Designing a minibinder against a Grapevine virus A dioxygenase domain

The target was the Fe2OG dioxygenase domain of the Grapevine virus A RNA replication protein.

Target sequence: SYDHCLIQRYTAGGSIGFHADDEPCYLPGGSVVTVNLHGDATFEVKENQSGKIEKKELHDGDVYVMGPGMQQTHKHRVTSHTDGRCSITLRNKT

Starting binder: MRDEVFFVISSNGVDIEFAFIDGKFVVPLERPDNELHIARLSDEALEFFRAVADEHSEPSEEGQGEFVVRFRNYVFKIKADGDDVKIELITA

The two are predicted to dock like this:
Amino acid sequence: SYDHCLIQRYTAGGSIGFHADDEPCYLPGGSVVTVNLHGDATFEVKENQSGKIEKKELHDGDVYVMGPGMQQTHKHRVTSHTDGRCSITLRNKT
Amino acid sequence: MRDEVFFVISSNGVDIEFAFIDGKFVVPLERPDNELHIARLSDEALEFFRAVADEHSEPSEEGQGEFVVRFRNYVFKIKADGDDVKIELITA
């Protein structure tokens, strides 16, 4: 189950370097679900051990799920292509 | 009495269901561990999440607040406290 919801809006060209959603307040090993709205983005996930990157294009109405354990074994980066893009992210808090 | 709303999201032939129970989203964890899944929202789920985003549309909605989202015959109360958001189903 998910008991935390984060709503964010972005500008085009905005990007954060590769990171994990592993803050102490989140349940370790929990899944992360993100709904992408009102714009396009490029989603990249990098496996820590191999350095291999999987790259996906997100459009309005797409959702991505990073499964259990992924925040401990991978990092991800999202680059916004549309002003006003919105994300709704569901997580578990401890 | 149950406070349940279900949404179905398909990912590579695997349906991901959302249930809203006691102010929490519940997703079955039957997916393979340590994998990325990409899916397209159904029209129903998209309508719900668009309504949530539209009600919380101002970028600087910091601190506390309550607002209401109507979705079909359901009414949700959404409480924001900084970056924490809780969603409660209120029967329409």
């Amino acid at each position: 189950s998910y008991d935390h919801c984060l709503i964010q809006r972005y500008t085009a060209g905005g990007s954060i370097g590769f990171h994990a959603d592993d803050e102490p307040c989140y349940l370790p090993g929990g899944s992360v679900v993100t709904v992408n709205l009102h714009g396009d983005a490029t989603f990249e996930v990098k496996e820590n051990q191999s350095g291999k990157i999987e790259k996906k294009e997100l459009h309005d109405g797409d959702v991505y799920v990073m499964g259990p354990g992924m925040q401990q074994t991978h990092k991800h980066r999202v680059t916004s292509h549309t002003d006003g893009r919105c994300s709704i992210t569901l997580r578990n808090k401890t | 009495m149950r406070d349940e709303v279900f949404f179905v999201i398909s990912s590579n032939g695997v349906d991901i269901e959302f249930a809203f129970i006691d102010g929490k989203f519940v997703v079955p964890l039957e997916r393979p561990d340590n994998e990325l899944h990409i899916a397209r929202l159904s029209d129903e789920a998209l309508e719900f999440f668009r309504a949530v985003a539209d009600e919380h549309s101002e970028p600087s909605e910091e601190g506390q607040g309550e607002f209401v989202v109507r979705f079909r015959n359901y009414v949700f109360k959404i409480k924001a406290d900084g970056d924490d958001v809780k969603i409660e189903l209120i029967t329409a």

Every structure and binding effect described here was predicted by computer, and none was measured.

Trial 1. We begin with E35→G + S57→F, in a binder loop and the helix. The starting design had no reliable placement, so neither old residue had contacts to assign. The variant was predicted to be strongly affinity-enhancing and became the template, the best design so far and the basis for further substitutions. G35 made a backbone hydrogen bond with target G67, while F57 lay against target I7, Q8, R9 and C86. Glycine's flexibility and the ring's broad surface may both have helped.

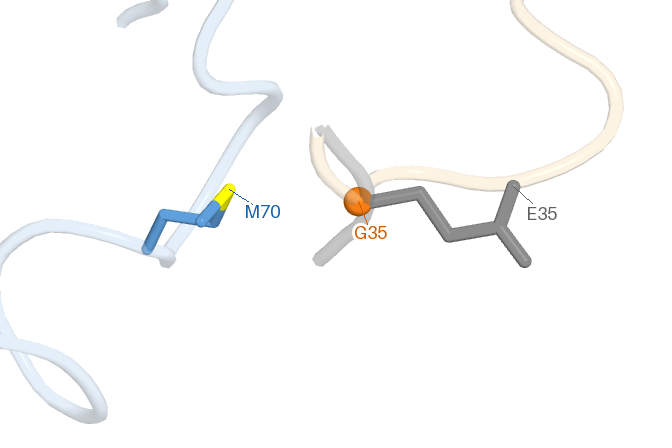
E35→G near target M70, with the old side chain in gray, the new in orange and the target in blue. Throughout, dashed lines are the polar contacts of just the one model drawn; the discussion ignores those that don't recur across predictions.

Trial 2. Next came P28→R + L29→V + D84→T, all in strands. P28 and L29 had no stable contacts, and D84 hydrogen-bonded to target H4. In the modelled complex, the variant bound more favorably and became the template. V29 met target S31 and V65, T84 grazed target C5 and L6, and R28 made no lasting contact. Binder I16 also reached target V65, so better nonpolar packing there may have contributed.

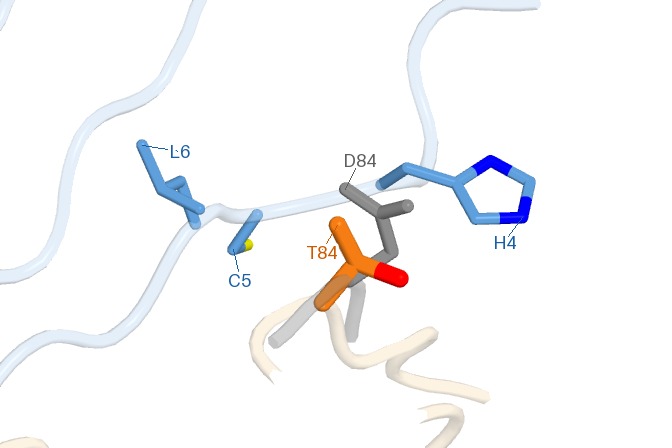
D84→T beside target H4, C5 and L6.

Trial 3. In A39→Y + R40→N + E58→D, strand residue A39 had shared a backbone hydrogen bond with target V63. R40 had engaged target D60 and G61 and formed a salt bridge with D62, while E58 brushed target R9. The variant was predicted to engage the target less strongly than the template did. Y39 added packing on target V65, but N40 retained only a hydrogen bond to D62, and D58 had no stable contact. Losing the charge pair was a plausible cost.

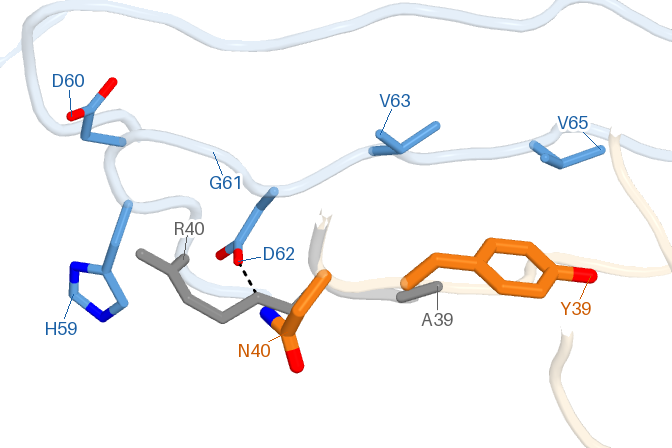
A39→Y + R40→N along target H59 to V63 and V65.

Trial 4. N34→Y + L41→V changed two loop residues. N34 had lightly touched target P68 and M70, and L41 had contacted target G61 and V63. Swapped into the template, the pair severely impaired predicted binding. V41 kept leucine's contacts, and Y34 reached target G69, M70, T73 and H74, but binder V29 lost target V65. The bulky ring may have gained its contacts by displacing its neighbors.

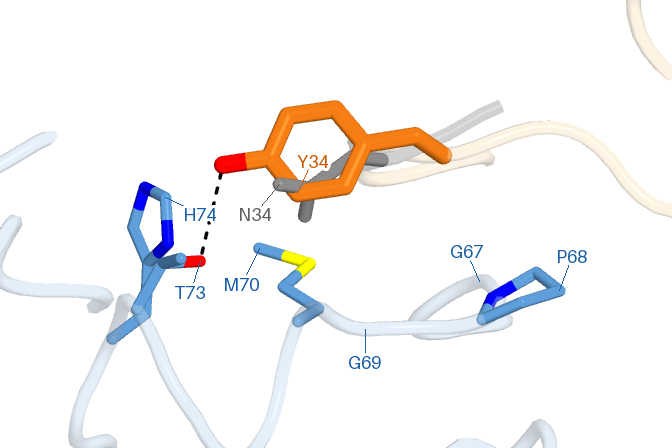
N34→Y with target G67 to M70, T73 and H74.

Trial 5. For F18→H + P32→A + A39→D, the old contacts were F18 with target V33, P32 with target P68, and A39 with the target's V63 backbone. Predicted affinity turned out much lower, and the binder could no longer be placed reliably. Putting polar histidine and charged aspartate near target valines may have been responsible.

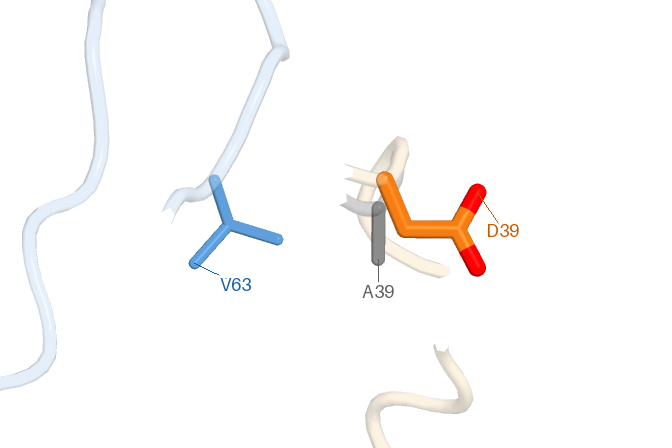
A39→D beside target V63.

Trial 6. R50→K + K86→R exchanged basic residues. On the helix, R50 had rested against target H38 and formed a salt bridge with D60; strand residue K86 had touched target H4 and paired with D3. The variant was predicted to be roughly affinity-preserving, and the template stayed. K50 reproduced both contacts, whereas R86 merely grazed target Y2. Apparently either positive side chain served at 50, and the salt bridge at 86 was dispensable.

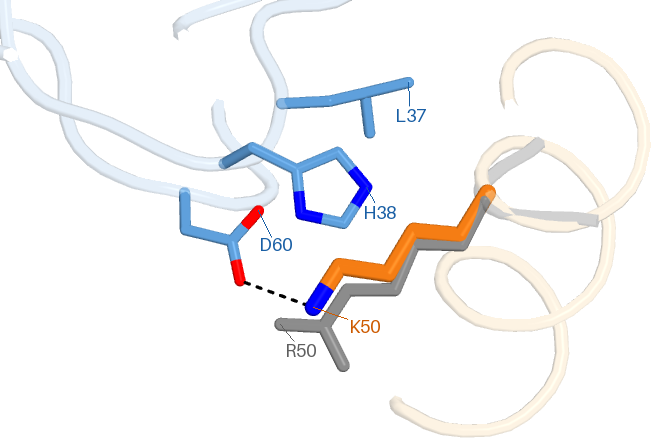
R50→K with target L37, H38 and D60.

Trial 7. L36→V + A39→L + K86→L altered three strand positions. L36 had touched target F43, K56 and Y64, A39 the target's V63 backbone, and K86 target D3 and H4. In the model, this variant bound more favorably and became the template. V36 contacted target F43, V45, K56 and M70, L39 kept the backbone bond, and L86 met target Y2 and H4. Valine, which favors strands, may have fitted better, though its effect was not isolated.

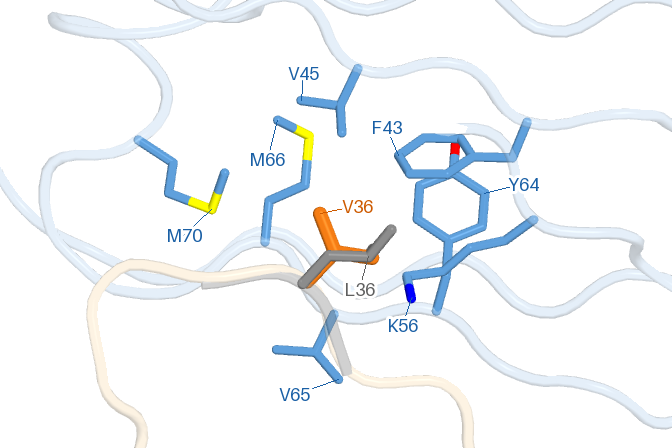
L36→V among target F43, V45, K56, Y64, V65, M66 and M70.

Trial 8. I9→E + F18→L + F25→W replaced strand residues resting on target V63, V33 and L90, respectively. The variant was predicted to engage the target far less strongly. None of the new residues held a contact, and binder I16, V27 and V29 lost contacts too. Adding charge and reshaping two aromatic residues probably unsettled the binder's hydrophobic face.

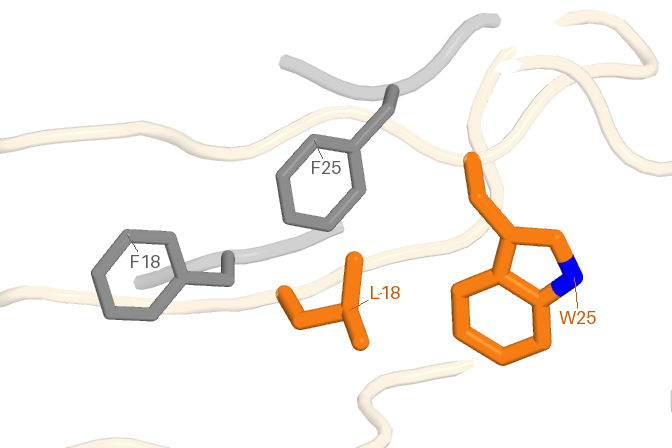
F25→W + F18→L, with the old binder laid onto the new pose and no target residue near enough to draw.

Trial 9. R40→L + F49→I involved the arginine paired with target D62 and a helix phenylalanine lying on target V35, L37 and I88. Introduced into the template, the pair sharply weakened predicted binding, leaving no dependable placement. Leucine could not form a salt bridge, and isoleucine offered less surface than the ring; either could have mattered.

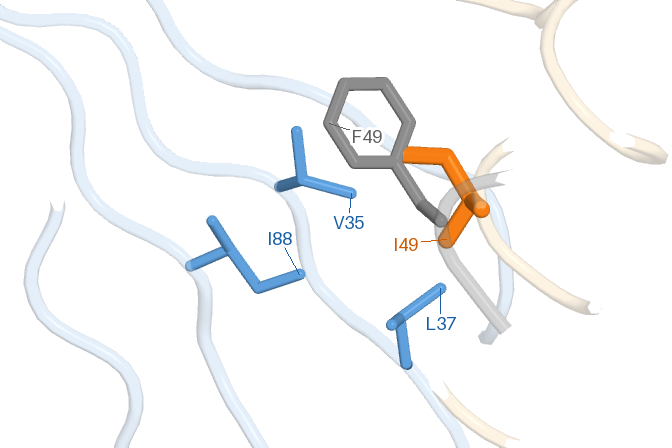
F49→I near target V35, L37 and I88, with the variant laid onto the earlier design's pose.

Trial 10. In N34→L + H37→F, N34 had by now formed a hydrogen bond to the target's P68 backbone, and H37 a backbone bond with target V65. Computed affinity came out much lower. F37 preserved its bond, but L34 only brushed P68, and binder I9, I16 and F18 lost contacts with target valines. Removing asparagine's polar amide may have let the binder shift.

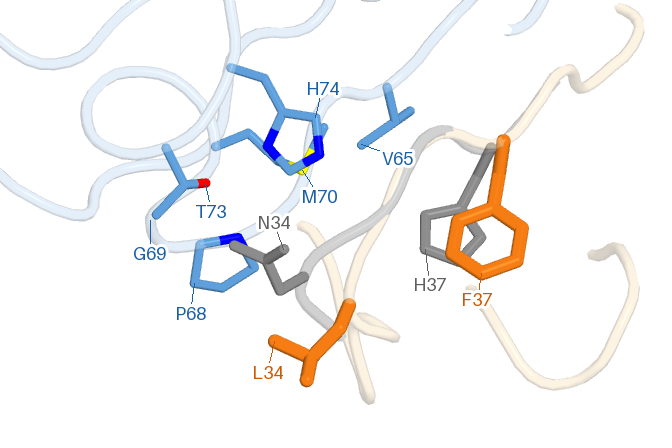
H37→F + N34→L with target V65, P68 to M70, T73 and H74.

Trial 11. I16→M + F25→K + I87→W changed strand residues touching target V33 and V65, L90, and C5, respectively. The variant was predicted to be strongly affinity-lowering. M16 traded V65 for V63, W87 stayed on C5, and K25 scarcely reached L90. Binder F18 and V27 both left target V33, suggesting again that the nonpolar face had loosened, perhaps because lysine suited it poorly.

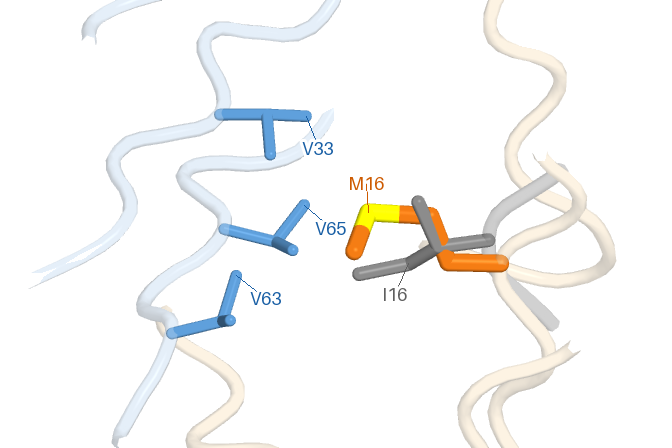
I16→M against target V33, V63 and V65.

Trial 12. I16→V + F49→V shortened two side chains: I16 on target V33 and V65, and F49 on target V35, L37 and I88. In the modelled complex, the variant bound far less favorably. V16 retained only V33, and V49 only L37. Valine was probably too small to cover the patch beneath the phenylalanine.

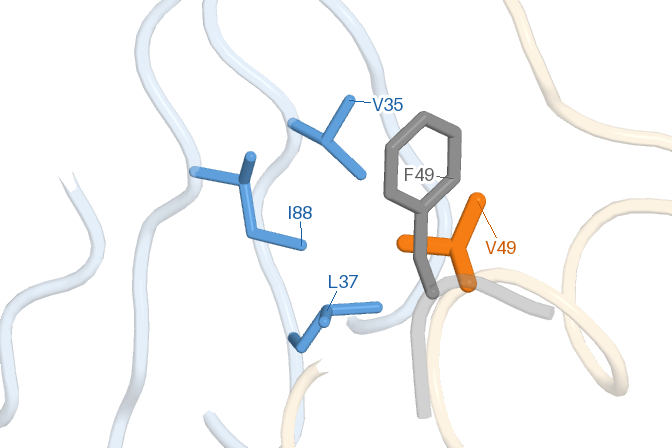
F49→V with target V35, L37 and I88.

Trial 13. With F25→G + V36→L + F49→W, the contacts in question were F25 on target L90, V36 on target F43, V45, K56 and M70, and F49 on its hydrophobic patch. The variant was predicted to engage the target much less strongly. G25 lost L90, L36 resumed its earlier contacts, and W49 exchanged target L37 for L90. Deleting one ring and enlarging another likely disturbed the fit, since leucine at 36 had served in earlier templates.

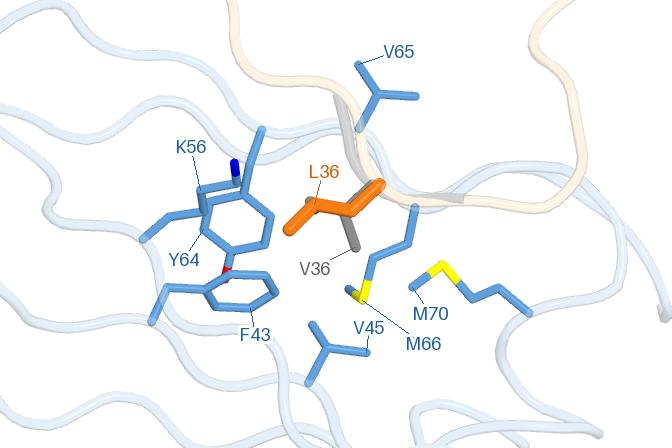
V36→L among target F43, V45, K56, Y64, V65, M66 and M70.

Trial 14. I16→T + R50→M concerned the isoleucine on target V33 and V65 and the arginine paired with target D60. Placed in the template, these substitutions greatly impaired predicted binding. T16 kept only V33, while M50 touched target L37 and H38 without a salt bridge. Since lysine had been tolerated at 50, the missing charge was a likely cause, alongside threonine's polarity.

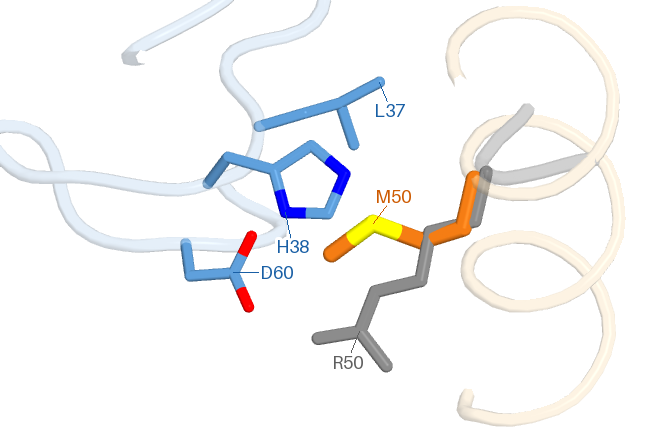
R50→M beside target L37, H38 and D60.

Trial 15. In V26→S + P32→A, strand residue V26 had no stable contact, and loop residue P32 rested on target P68. Predicted affinity turned out higher, making this the template. S26 grazed target D3 and L90, and A32 target V65, G67 and P68. Binder N34 gained a hydrogen bond to target T73, and H37 settled against target V65, perhaps because the loop had more freedom. This also suggested that alanine was not the main problem in trial 5.

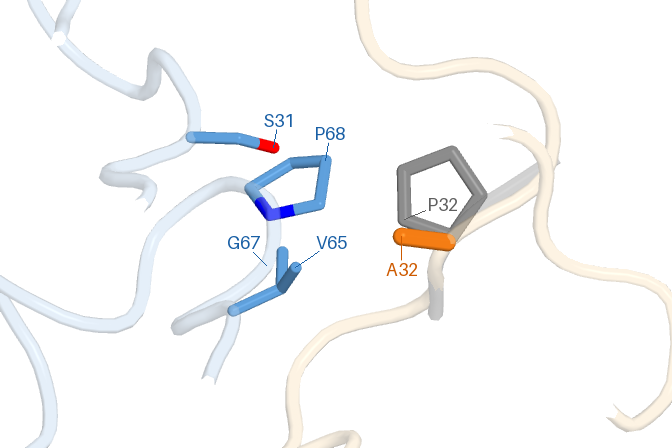
P32→A near target S31, V65, G67 and P68.

Trial 16. Before V27→S + A32→Q + L46→F, V27 had lain on target V33 and L90, A32 had brushed the target's P68 loop, and helix residue L46 had grazed target L37, D60 and G61. The variant was predicted to be affinity-lowering. S27 hydrogen-bonded to target D3, Q32 to target S31, and F46 packed more closely than leucine had. Those gains apparently could not offset the loss of valine's nonpolar contacts and both of binder N34's hydrogen bonds.

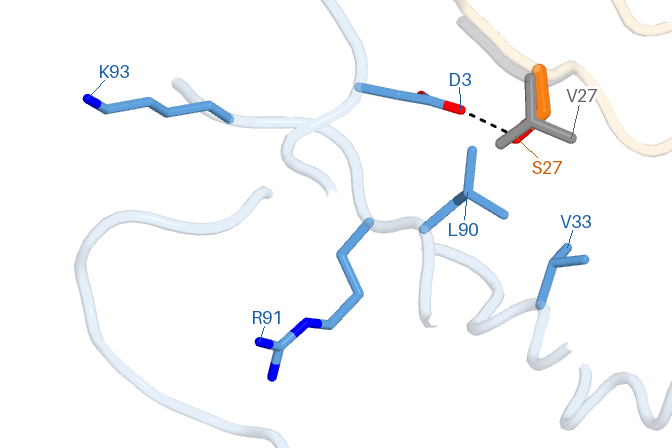
V27→S with target D3, V33, L90, R91 and K93.

Trial 17. F18→I + N34→M replaced the ring on target V33 and the amide bonded to target P68 and T73. In the model, the variant bound less favorably than the template. I18 left V33 and just touched target L90, while M34 met target G69 and M70 without hydrogen bonds. As with earlier replacements at 34, a larger, less polar side chain seemed a poor substitute, though the missing ring may also have mattered.

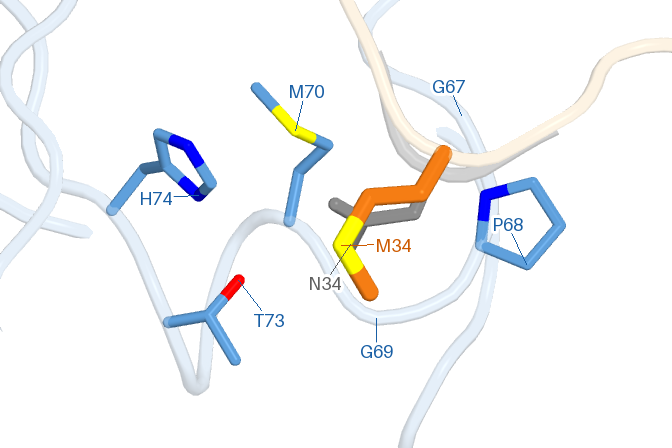
N34→M with target G67 to M70, T73 and H74.

Trial 18. L46→P + D54→R + F57→L all fell in the helix. L46 had made only light contacts, D54 had hydrogen-bonded to target H38, and F57 had covered target I7, Q8, R9 and C86. The variant was predicted to engage the target far less strongly. P46 and R54 held no contacts, L57 lost Q8, and binder F49 and R50 each lost a partner. Proline may have distorted the helix, compounding the charge reversal.

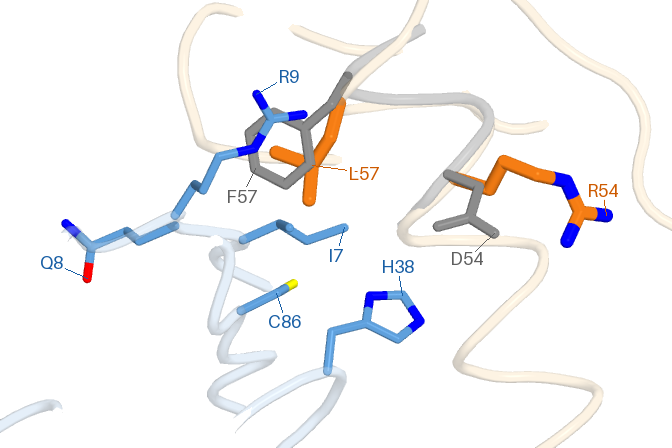
F57→L + D54→R with target I7, Q8, R9, H38 and C86.

Trial 19. In I16→V + D33→L, I16 had touched target V33 and V65, and loop residue D33 had skimmed target G67 and P68. Swapped into the template, the pair left predicted binding about the same and was not kept. V16 lost V65 and L33 remained peripheral, while binder I9 and L41 gained contacts with target V63 and V35. Valine's apparent tolerance here pointed to F49→V as the main cost in trial 12.

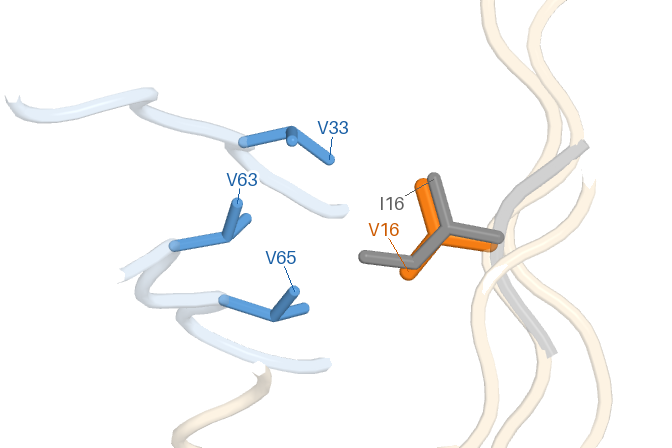
I16→V beside target V33, V63 and V65.

The best design was the template from trial 15, which carried the substitutions of trials 1, 2, 7 and 15. It had a confidently modelled interface and was predicted to bind far better than the start.

Final binder: MRDEVFFVISSNGVDIEFAFIDGKFSVRVERADNGVHILRLSDEALEFFRAVADEHFEPSEEGQGEFVVRFRNYVFKIKADGDTVLIELITA

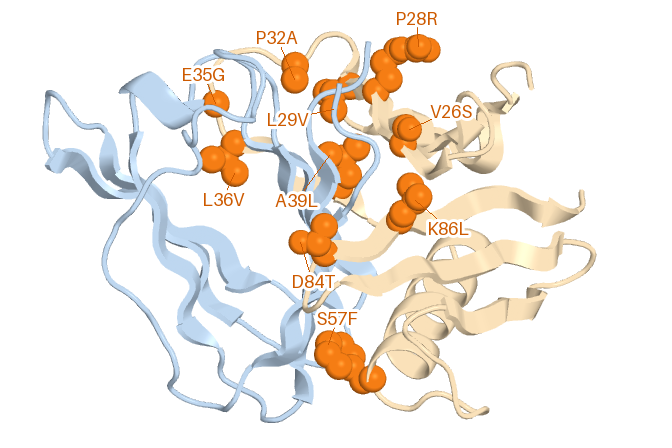
The final complex, with the target in pale blue, the binder in pale orange and side chains that differ from the start as orange spheres.

So what did this target want? Because substitutions came in groups, single-position preferences remain inferences. The predictions favored backbone pairing on two sides: binder G35, H37, L39 and L41 with target G67, V65, V63 and G61, and binder D83 and V85 with target I7 and C5.

They also favored nonpolar cover. Binder I16, F18, F25, V27 and V29 spread across target V33, V65 and L90, and V36 met target F43 and V45. Phenylalanine suited position 49, over target V35, L37 and I88, and position 57, beside target I7.

Among polar contacts, the models preferred arginine at binder 40 for target D62, arginine or lysine at 50 for target D60, aspartate at 54 for target H38, and asparagine at 34 for target P68 and T73. The changes to avoid, by these predictions, were polar residues on the hydrophobic face, resized rings at 18, 25 and 49, bulk at 34, loss of charge at 40 or 50, and proline in the helix.